Client: The target is a DUF2190 family protein from Negativicutes.

Target sequence: MATAKYIQRGETIDYTPQNDTGYLEVVPLASCIGVATEAIEKGKTGAVSLVGVYELPAATGLAIDVGDAVYWSKSDSCINKTAASNTPAGIAVAAKAEAGTTVLVKIG

Starting nanobody, numbered sequentially along the chain: QLQLVESGGGLVQAGGSLRLSCTASGSIRSGGWFRQGPGKEREFVAYIYIKSGTAYYADSVKGRFTISRDNAKNTLYLQMNSLKSEDTAVYYCAAYEIRDFTEFVWGKGTRVTVSS

This is the structural model for those sequences.
Amino acid sequence: MATAKYIQRGETIDYTPQNDTGYLEVVPLASCIGVATEAIEKGKTGAVSLVGVYELPAATGLAIDVGDAVYWSKSDSCINKTAASNTPAGIAVAAKAEAGTTVLVKIG
Amino acid sequence: QLQLVESGGGLVQAGGSLRLSCTASGSIRSGGWFRQGPGKEREFVAYIYIKSGTAYYADSVKGRFTISRDNAKNTLYLQMNSLKSEDTAVYYCAAYEIRDFTEFVWGKGTRVTVSS
Repeated sequence: MATAKYIQRGETIDYTPQNDTGYLEVVPLASCIGVATEAIEKGKTGAVSLVGVYELPAATGLAIDVGDAVYWSKSDSCINKTAASNTPAGIAVAAKAEAGTTVLVKIG
Repeated sequence: QLQLVESGGGLVQAGGSLRLSCTASGSIRSGGWFRQGPGKEREFVAYIYIKSGTAYYADSVKGRFTISRDNAKNTLYLQMNSLKSEDTAVYYCAAYEIRDFTEFVWGKGTRVTVSS
């Protein structure tokens, strides 16, 4: 008989990065992104948030509307609207004009 | 501090072509071109992400302008074809340095005048 065991609320997780990770750096995971809530040295365990609204770098030249599904490009280190080869990040909660360099994203 | 130097501006007849260059003093993560016409606010023209090569264009220039890069030379190019009088502006290069995520660096601009 398989049963669940409660561990935690799940707004943040313990994460052990393969590279030094800075405070508020985007942490791409398998199917979502997190944001480091502290600097985490490579191989050490620290806190990564999986929820919240964050101002994140976003593709300059790309307009984004409120409610758009958005993705994180590891190669370009920015939010865009292209699902292929990118990590689901969440939804945009404010509009971004073409010339803008950031977007407000609700992750989680 | 990253420095950007534009070149290639000048006077050209409508229907003509110009190629703008922007040479950066160091490696950039992304960069592009903005322009300011007489009596207008500065507007987006084209932008490219260096690692992916992904480029974005304003609707008013799609099909006529092409942004490209030469990473070995830290140089961006804007090929402007089928120029119209509406393209008359000061063209500014702007870029993020590869290590700096907080501030665009702007060039001084190069003037393009399209005569009819």

Consultant: Every structure and effect discussed here comes from computational prediction, not from measurement.

Client: What does p.Tyr49Ile do to the starting binder?

Consultant: It is predicted to impair binding severely. Binder Tyr49 rests against the target's Ala59, Asp76 and Cys78 and hydrogen-bonds to the Thr60 backbone. With isoleucine, which has neither ring nor hydroxyl, the binder cannot be placed reliably. The starting sequence stays as the template, the design on which changes are made.

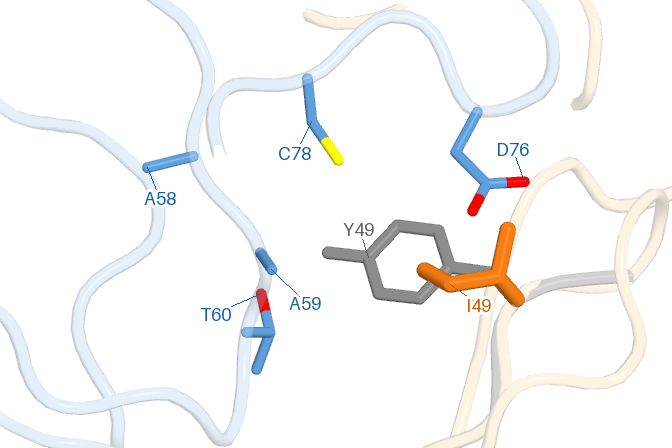
The p.Tyr49Ile variant laid onto the earlier pose, with the old side chain gray, the new one orange, and target Ala59, Thr60, Asp76 and Cys78 blue. The close-ups each come from a single predicted structure, whose polar contacts are dashed; the description keeps to bonds found in a majority of the models.

Client: And p.Tyr49Arg at the same position?

Consultant: Predicted affinity is far lower. Again no trustworthy binding arrangement emerges. Arginine is long and can donate hydrogen bonds, so those properties alone seem insufficient; the site probably favors tyrosine's rigid ring and the way it positions the hydroxyl.

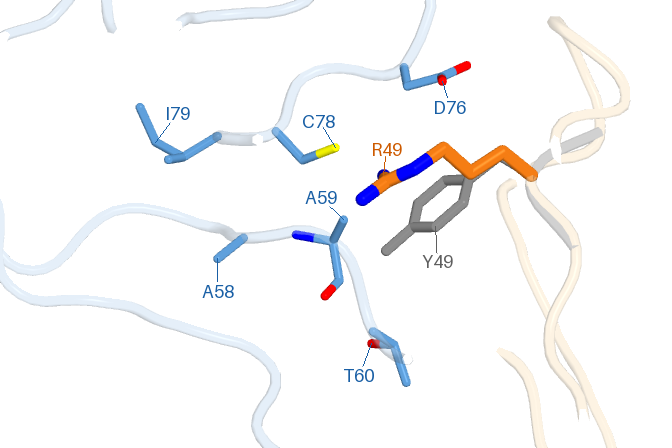
The p.Tyr49Arg variant overlaid on the earlier pose, near target Ala59, Thr60, Asp76 and Cys78.

Client: How does p.Tyr96Arg fare?

Consultant: It comes out far ahead in the prediction and becomes the template. Binder Tyr96 touches and hydrogen-bonds to target Thr101. Arginine still lies against Thr101 but bonds to target Thr60 instead, and binder Arg29 gains a hydrogen bond to the target's Asp76 backbone. Arginine's flexible stem and donor-rich tip plausibly suit it to reaching Thr60.

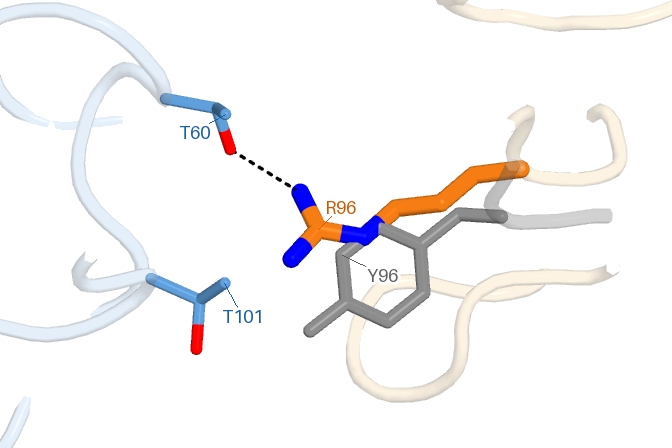
The p.Tyr96Arg change with target Thr60 and Thr101.

Client: With Arg96 in place, what about p.Tyr56Phe?

Consultant: The modelled interaction gets much weaker. Either ring sits against the target loop at Ala59, Gly61 and Leu62, so the contacts do not explain the loss. Only the hydroxyl is removed, which suggests that polarity matters here. Tyr56 stays.

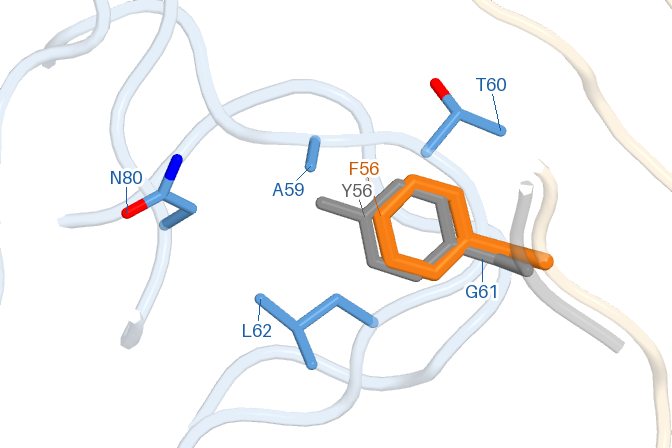
The p.Tyr56Phe change beside target Ala59, Gly61 and Leu62.

Client: What happens with p.Asp100Ser?

Consultant: Predicted affinity is essentially unchanged. Neither residue makes lasting contact with the target, so the negative charge at this binder position appears dispensable. The template keeps Asp100.

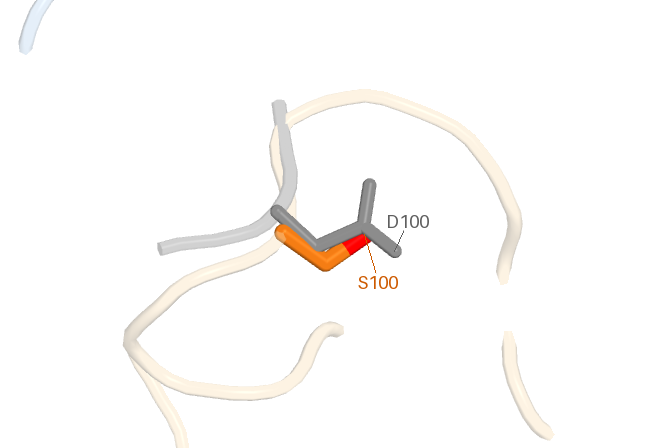
The p.Asp100Ser change, with no target residue near enough to draw.

Client: How does the design with p.Tyr56Asn compare?

Consultant: It comes out behind in the prediction. Asparagine still touches target Gly61 and adds a hydrogen bond to the Thr60 backbone, but gives up tyrosine's contacts with Ala59 and Leu62. The new bond apparently cannot make up for covering less of that loop.

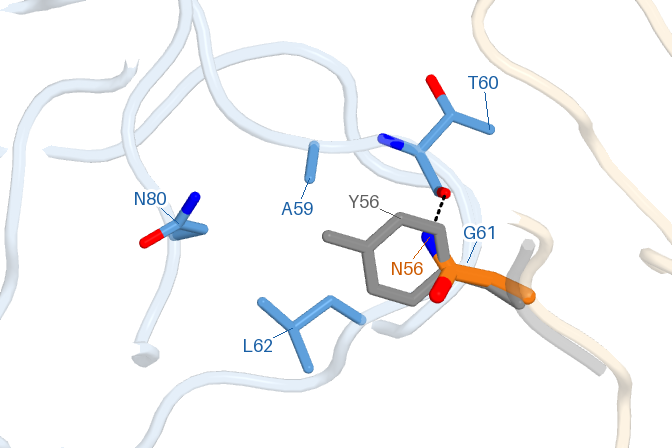
The p.Tyr56Asn change along target Ala59, Thr60, Gly61 and Leu62.

Client: And p.Tyr56Leu?

Consultant: This design is expected to be a much weaker binder. Tyrosine's fit against target Ala59, Gly61 and Leu62 gives way to a complex too uncertain to interpret. Leucine and phenylalanine both cost more than asparagine, hinting that hydrophobic bulk alone does not satisfy this position.

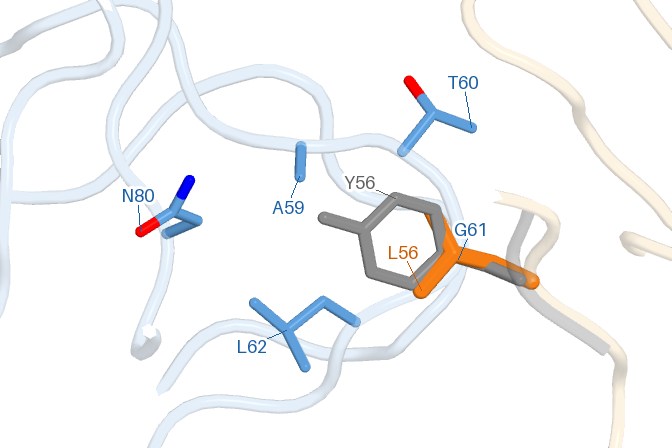
The p.Tyr56Leu change, shown with target Ala59, Gly61, Leu62 and Asn80.

Client: What is the effect of p.Arg29Leu?

Consultant: The design comes out about level with the template, which retains Arg29. The hydrogen bond to the target's Asp76 backbone is replaced by simple packing against that residue, and binder Phe101 loses its contact with target Ser77. Either these contacts contribute little, or the new packing offsets them.

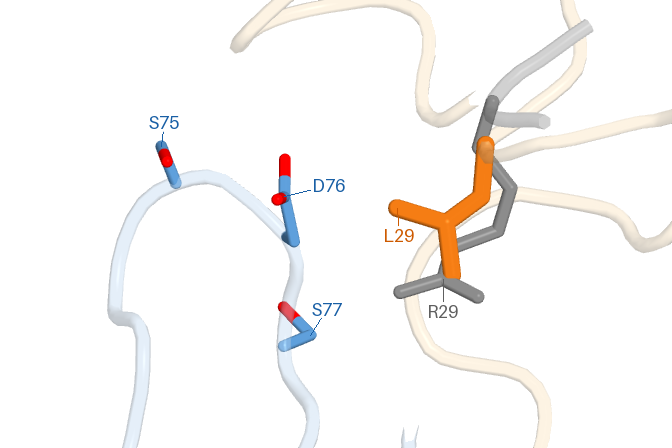
The p.Arg29Leu change near target Ser75, Asp76 and Ser77.

Client: Where does p.Ser52Arg leave the binder?

Consultant: Far behind in the prediction. Binder Ser52 holds target Asp76 through both backbone and side-chain hydrogen bonds. Arginine might look a natural partner for an aspartate, yet it bonds to target Ser75 and Asn86 instead. It is probably too long to reproduce serine's close fit.

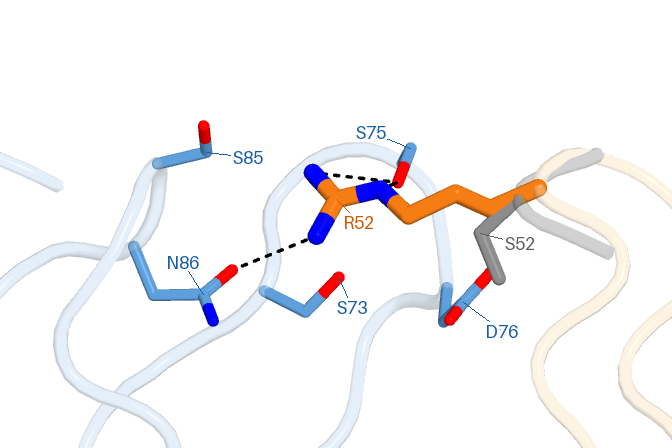
The p.Ser52Arg change among target Ser75, Asp76 and Asn86.

Client: What about p.Phe104Asp?

Consultant: It is predicted to improve binding, so Asp104 joins Arg96 in the template. Binder Phe104 leans on target Thr101, whereas aspartate has no persistent target contact. Binder Arg96 also stops packing against Thr101. Meanwhile, the binder's Thr102 gains contact with target Pro57 and a backbone hydrogen bond to target Thr101. Removing the ring may let this binder loop settle differently, making the benefit indirect.

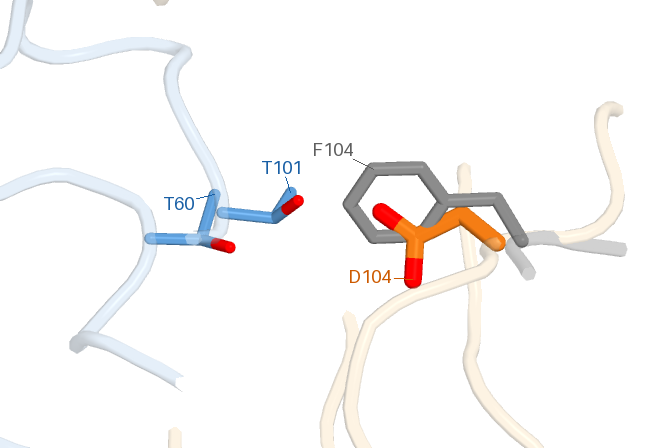
The p.Phe104Asp change with target Thr60 and Thr101.

Client: From that template, what does p.Asp104Leu do?

Consultant: Predicted affinity is much lower. Like aspartate, leucine has no stable partner on the target. However, binder Arg96 returns to packing against target Thr101, and binder Thr102 leaves target Pro57. A hydrophobic side chain here seems to undo part of the loop's rearrangement.

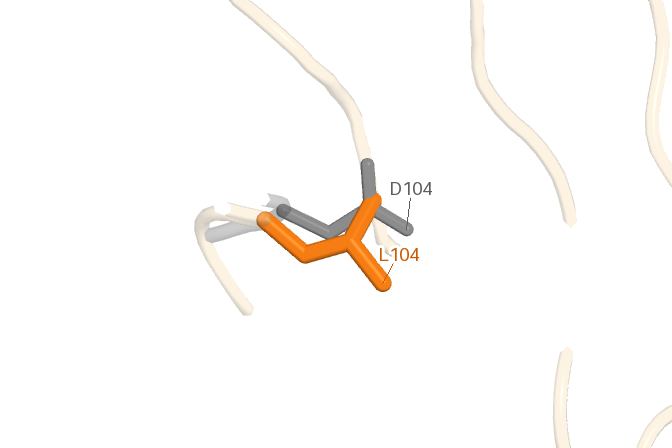
The p.Asp104Leu change, with no target residue within drawing distance.

Client: And p.Thr102Ser in the binder?

Consultant: The modelled interaction gets weaker. Binder Thr102 nestles against Pro57 and the target's own Thr102, both in strands, while its backbone bonds to target Thr101. Serine sustains none of this, and binder Arg96 loses its bond to target Thr60. Threonine's extra methyl group probably helps seat the loop.

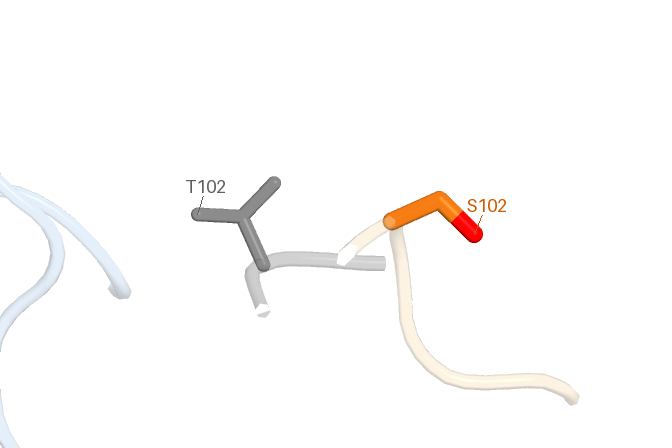
The p.Thr102Ser change, with the old binder laid onto the new pose and no target residue close enough to draw.

Client: How does p.Phe101His turn out?

Consultant: It is expected to give a weaker binder. Binder Phe101 lies against target Pro57 and Ser77, while histidine finds no steady contact. Binder Arg96 also lets go of target Thr60, and binder Thr102 of target Pro57 and Thr101. The smaller, more polar ring may pack too poorly to support its neighbors.

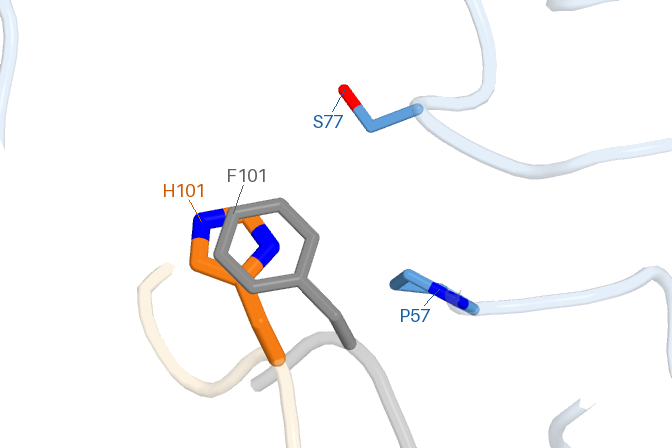
The p.Phe101His change with target Pro57 and Ser77.

Client: What does p.Tyr56Phe do now that the template carries Asp104?

Consultant: Once more, it comes out far behind in the prediction. Packing against target Ala59, Gly61 and Leu62 is preserved, so the contacts still offer no explanation. Seeing the same loss in both templates strengthens the inference that the hydroxyl matters.

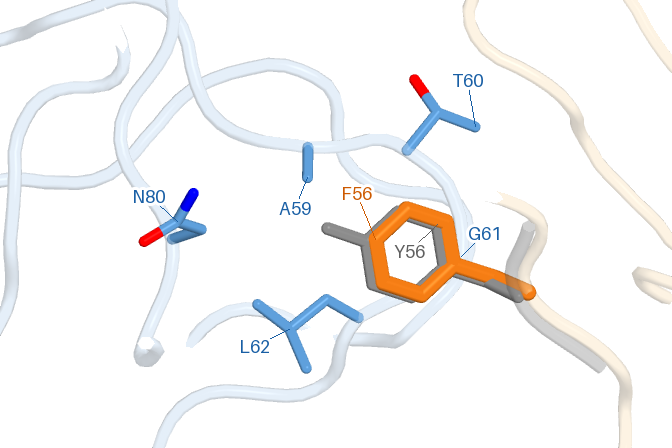
The p.Tyr56Phe change next to target Ala59, Gly61, Leu62 and Asn80.

Client: What is the outcome for p.Arg96Lys?

Consultant: It is predicted to impair binding. Lysine keeps the positive charge but loses the hydrogen bond to target Thr60. Binder Phe101 and Thr102 both come away from target Pro57, and the backbone bond to target Thr101 disappears. Charge alone seems inadequate; arginine's broad guanidinium group probably supplies the bonding geometry.

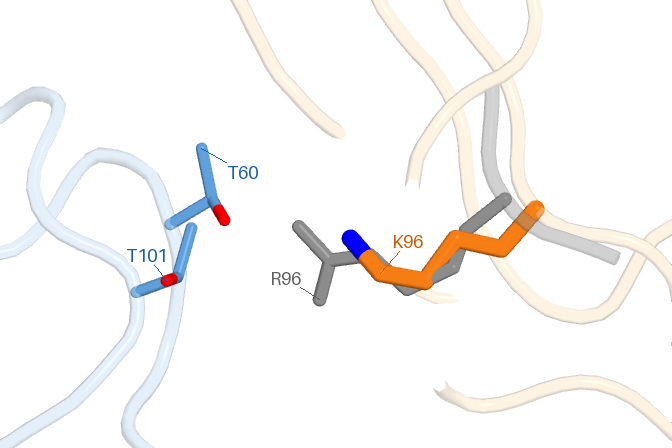
The p.Arg96Lys change, drawn with target Thr60 and Thr101.

Client: And p.Asp104Tyr?

Consultant: Predicted affinity is far lower. Unlike aspartate, tyrosine engages the target, touching Thr60 and Thr101 and hydrogen-bonding to Thr60 and the Ala99 backbone. Binder Arg29, Phe44 and Arg96 also gain contacts, with target Ser77, Thr60 and Thr101 respectively. Yet binder Thr102 loses target Pro57, a contact also missing with phenylalanine or leucine at 104. The loop arrangement that accompanies aspartate may be worth more than all these additions.

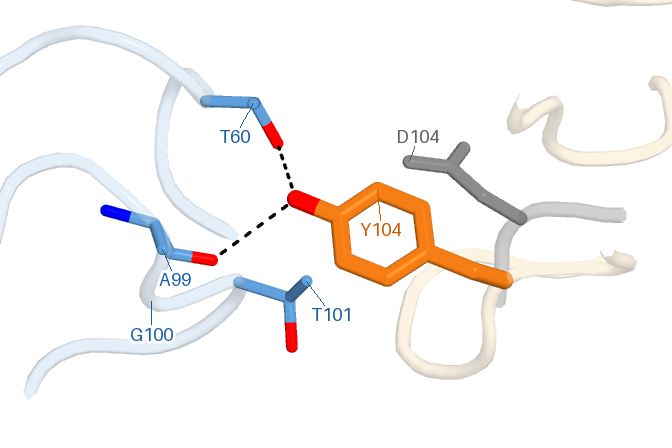
The p.Asp104Tyr change beside target Thr60, Ala99, Gly100 and Thr101.

Client: How does p.Arg96Thr compare with the template?

Consultant: The modelled interaction becomes much weaker. Threonine is probably too short to reach target Thr60, and that bond vanishes. As with lysine, binder Phe101 and Thr102 leave target Pro57, and the backbone bond to target Thr101 goes. A new bond from binder Arg29 to the target's Ser77 backbone apparently does not compensate.

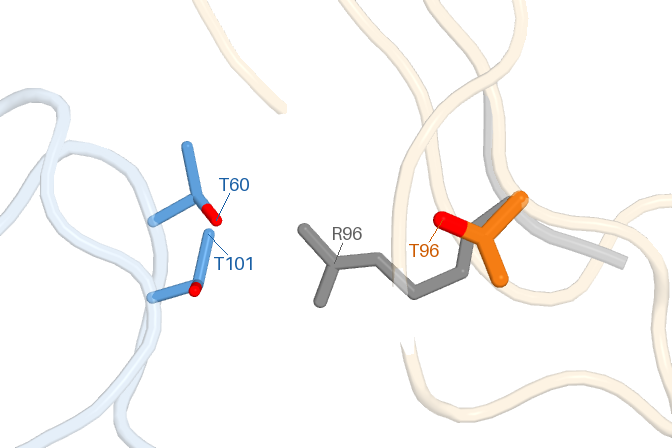
The p.Arg96Thr change with target Thr60 and Thr101.

Client: What does p.Ile98Pro do?

Consultant: It leaves predicted binding about where it is. Neither side chain consistently touches the target, and the binder loop seems to tolerate proline's restricted backbone at this point. The change is not carried forward.

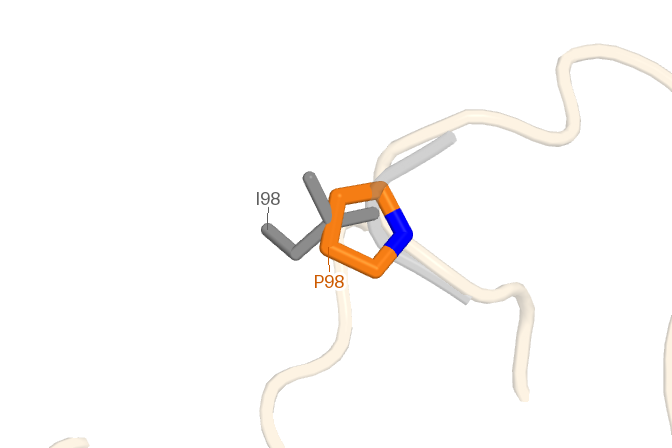
The p.Ile98Pro change, with no target residue close enough to show.

Client: Which design is best overall?

Consultant: The one carrying p.Tyr96Arg/p.Phe104Asp. It is expected to be a much stronger binder than the starting nanobody, and its interface is predicted with confidence.

Its sequence: QLQLVESGGGLVQAGGSLRLSCTASGSIRSGGWFRQGPGKEREFVAYIYIKSGTAYYADSVKGRFTISRDNAKNTLYLQMNSLKSEDTAVYYCAAREIRDFTEDVWGKGTRVTVSS

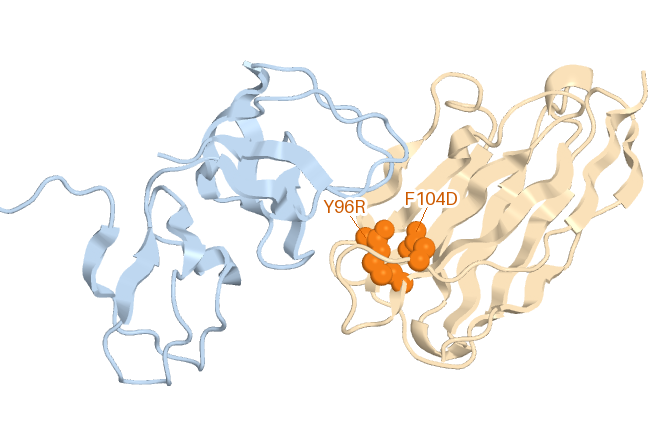
The whole final complex, with the target pale blue, the binder pale orange, and the p.Tyr96Arg/p.Phe104Asp side chains as orange spheres.

Client: So what does this target want from a binder?

Consultant: The predictions favor tyrosines along the target's Ala59 to Leu62 loop. Binder Tyr49 combines packing with a bond to the target's Thr60 backbone, and Tyr56 seems to need both ring and hydroxyl. Small, polar Ser52 suits target Asp76. Binder Phe44, Tyr47 and Lys51 also contact the target, though no change tests them.

They also favor a group of binder residues that appear to support one another: Arg96 bonding to target Thr60, Phe101 and Thr102 resting on target Pro57, and small, charged Asp104 staying clear of the target. Binder positions 29, 98 and 100 each tolerate the one substitution tried.

The predictions argue against replacing Tyr49 or Tyr56, putting a long side chain at 52, or placing hydrophobic or aromatic bulk at 104, even when it adds contacts. Seemingly mild swaps are disfavored too: lysine at 96, histidine at 101 and serine at 102 each lower the predicted affinity.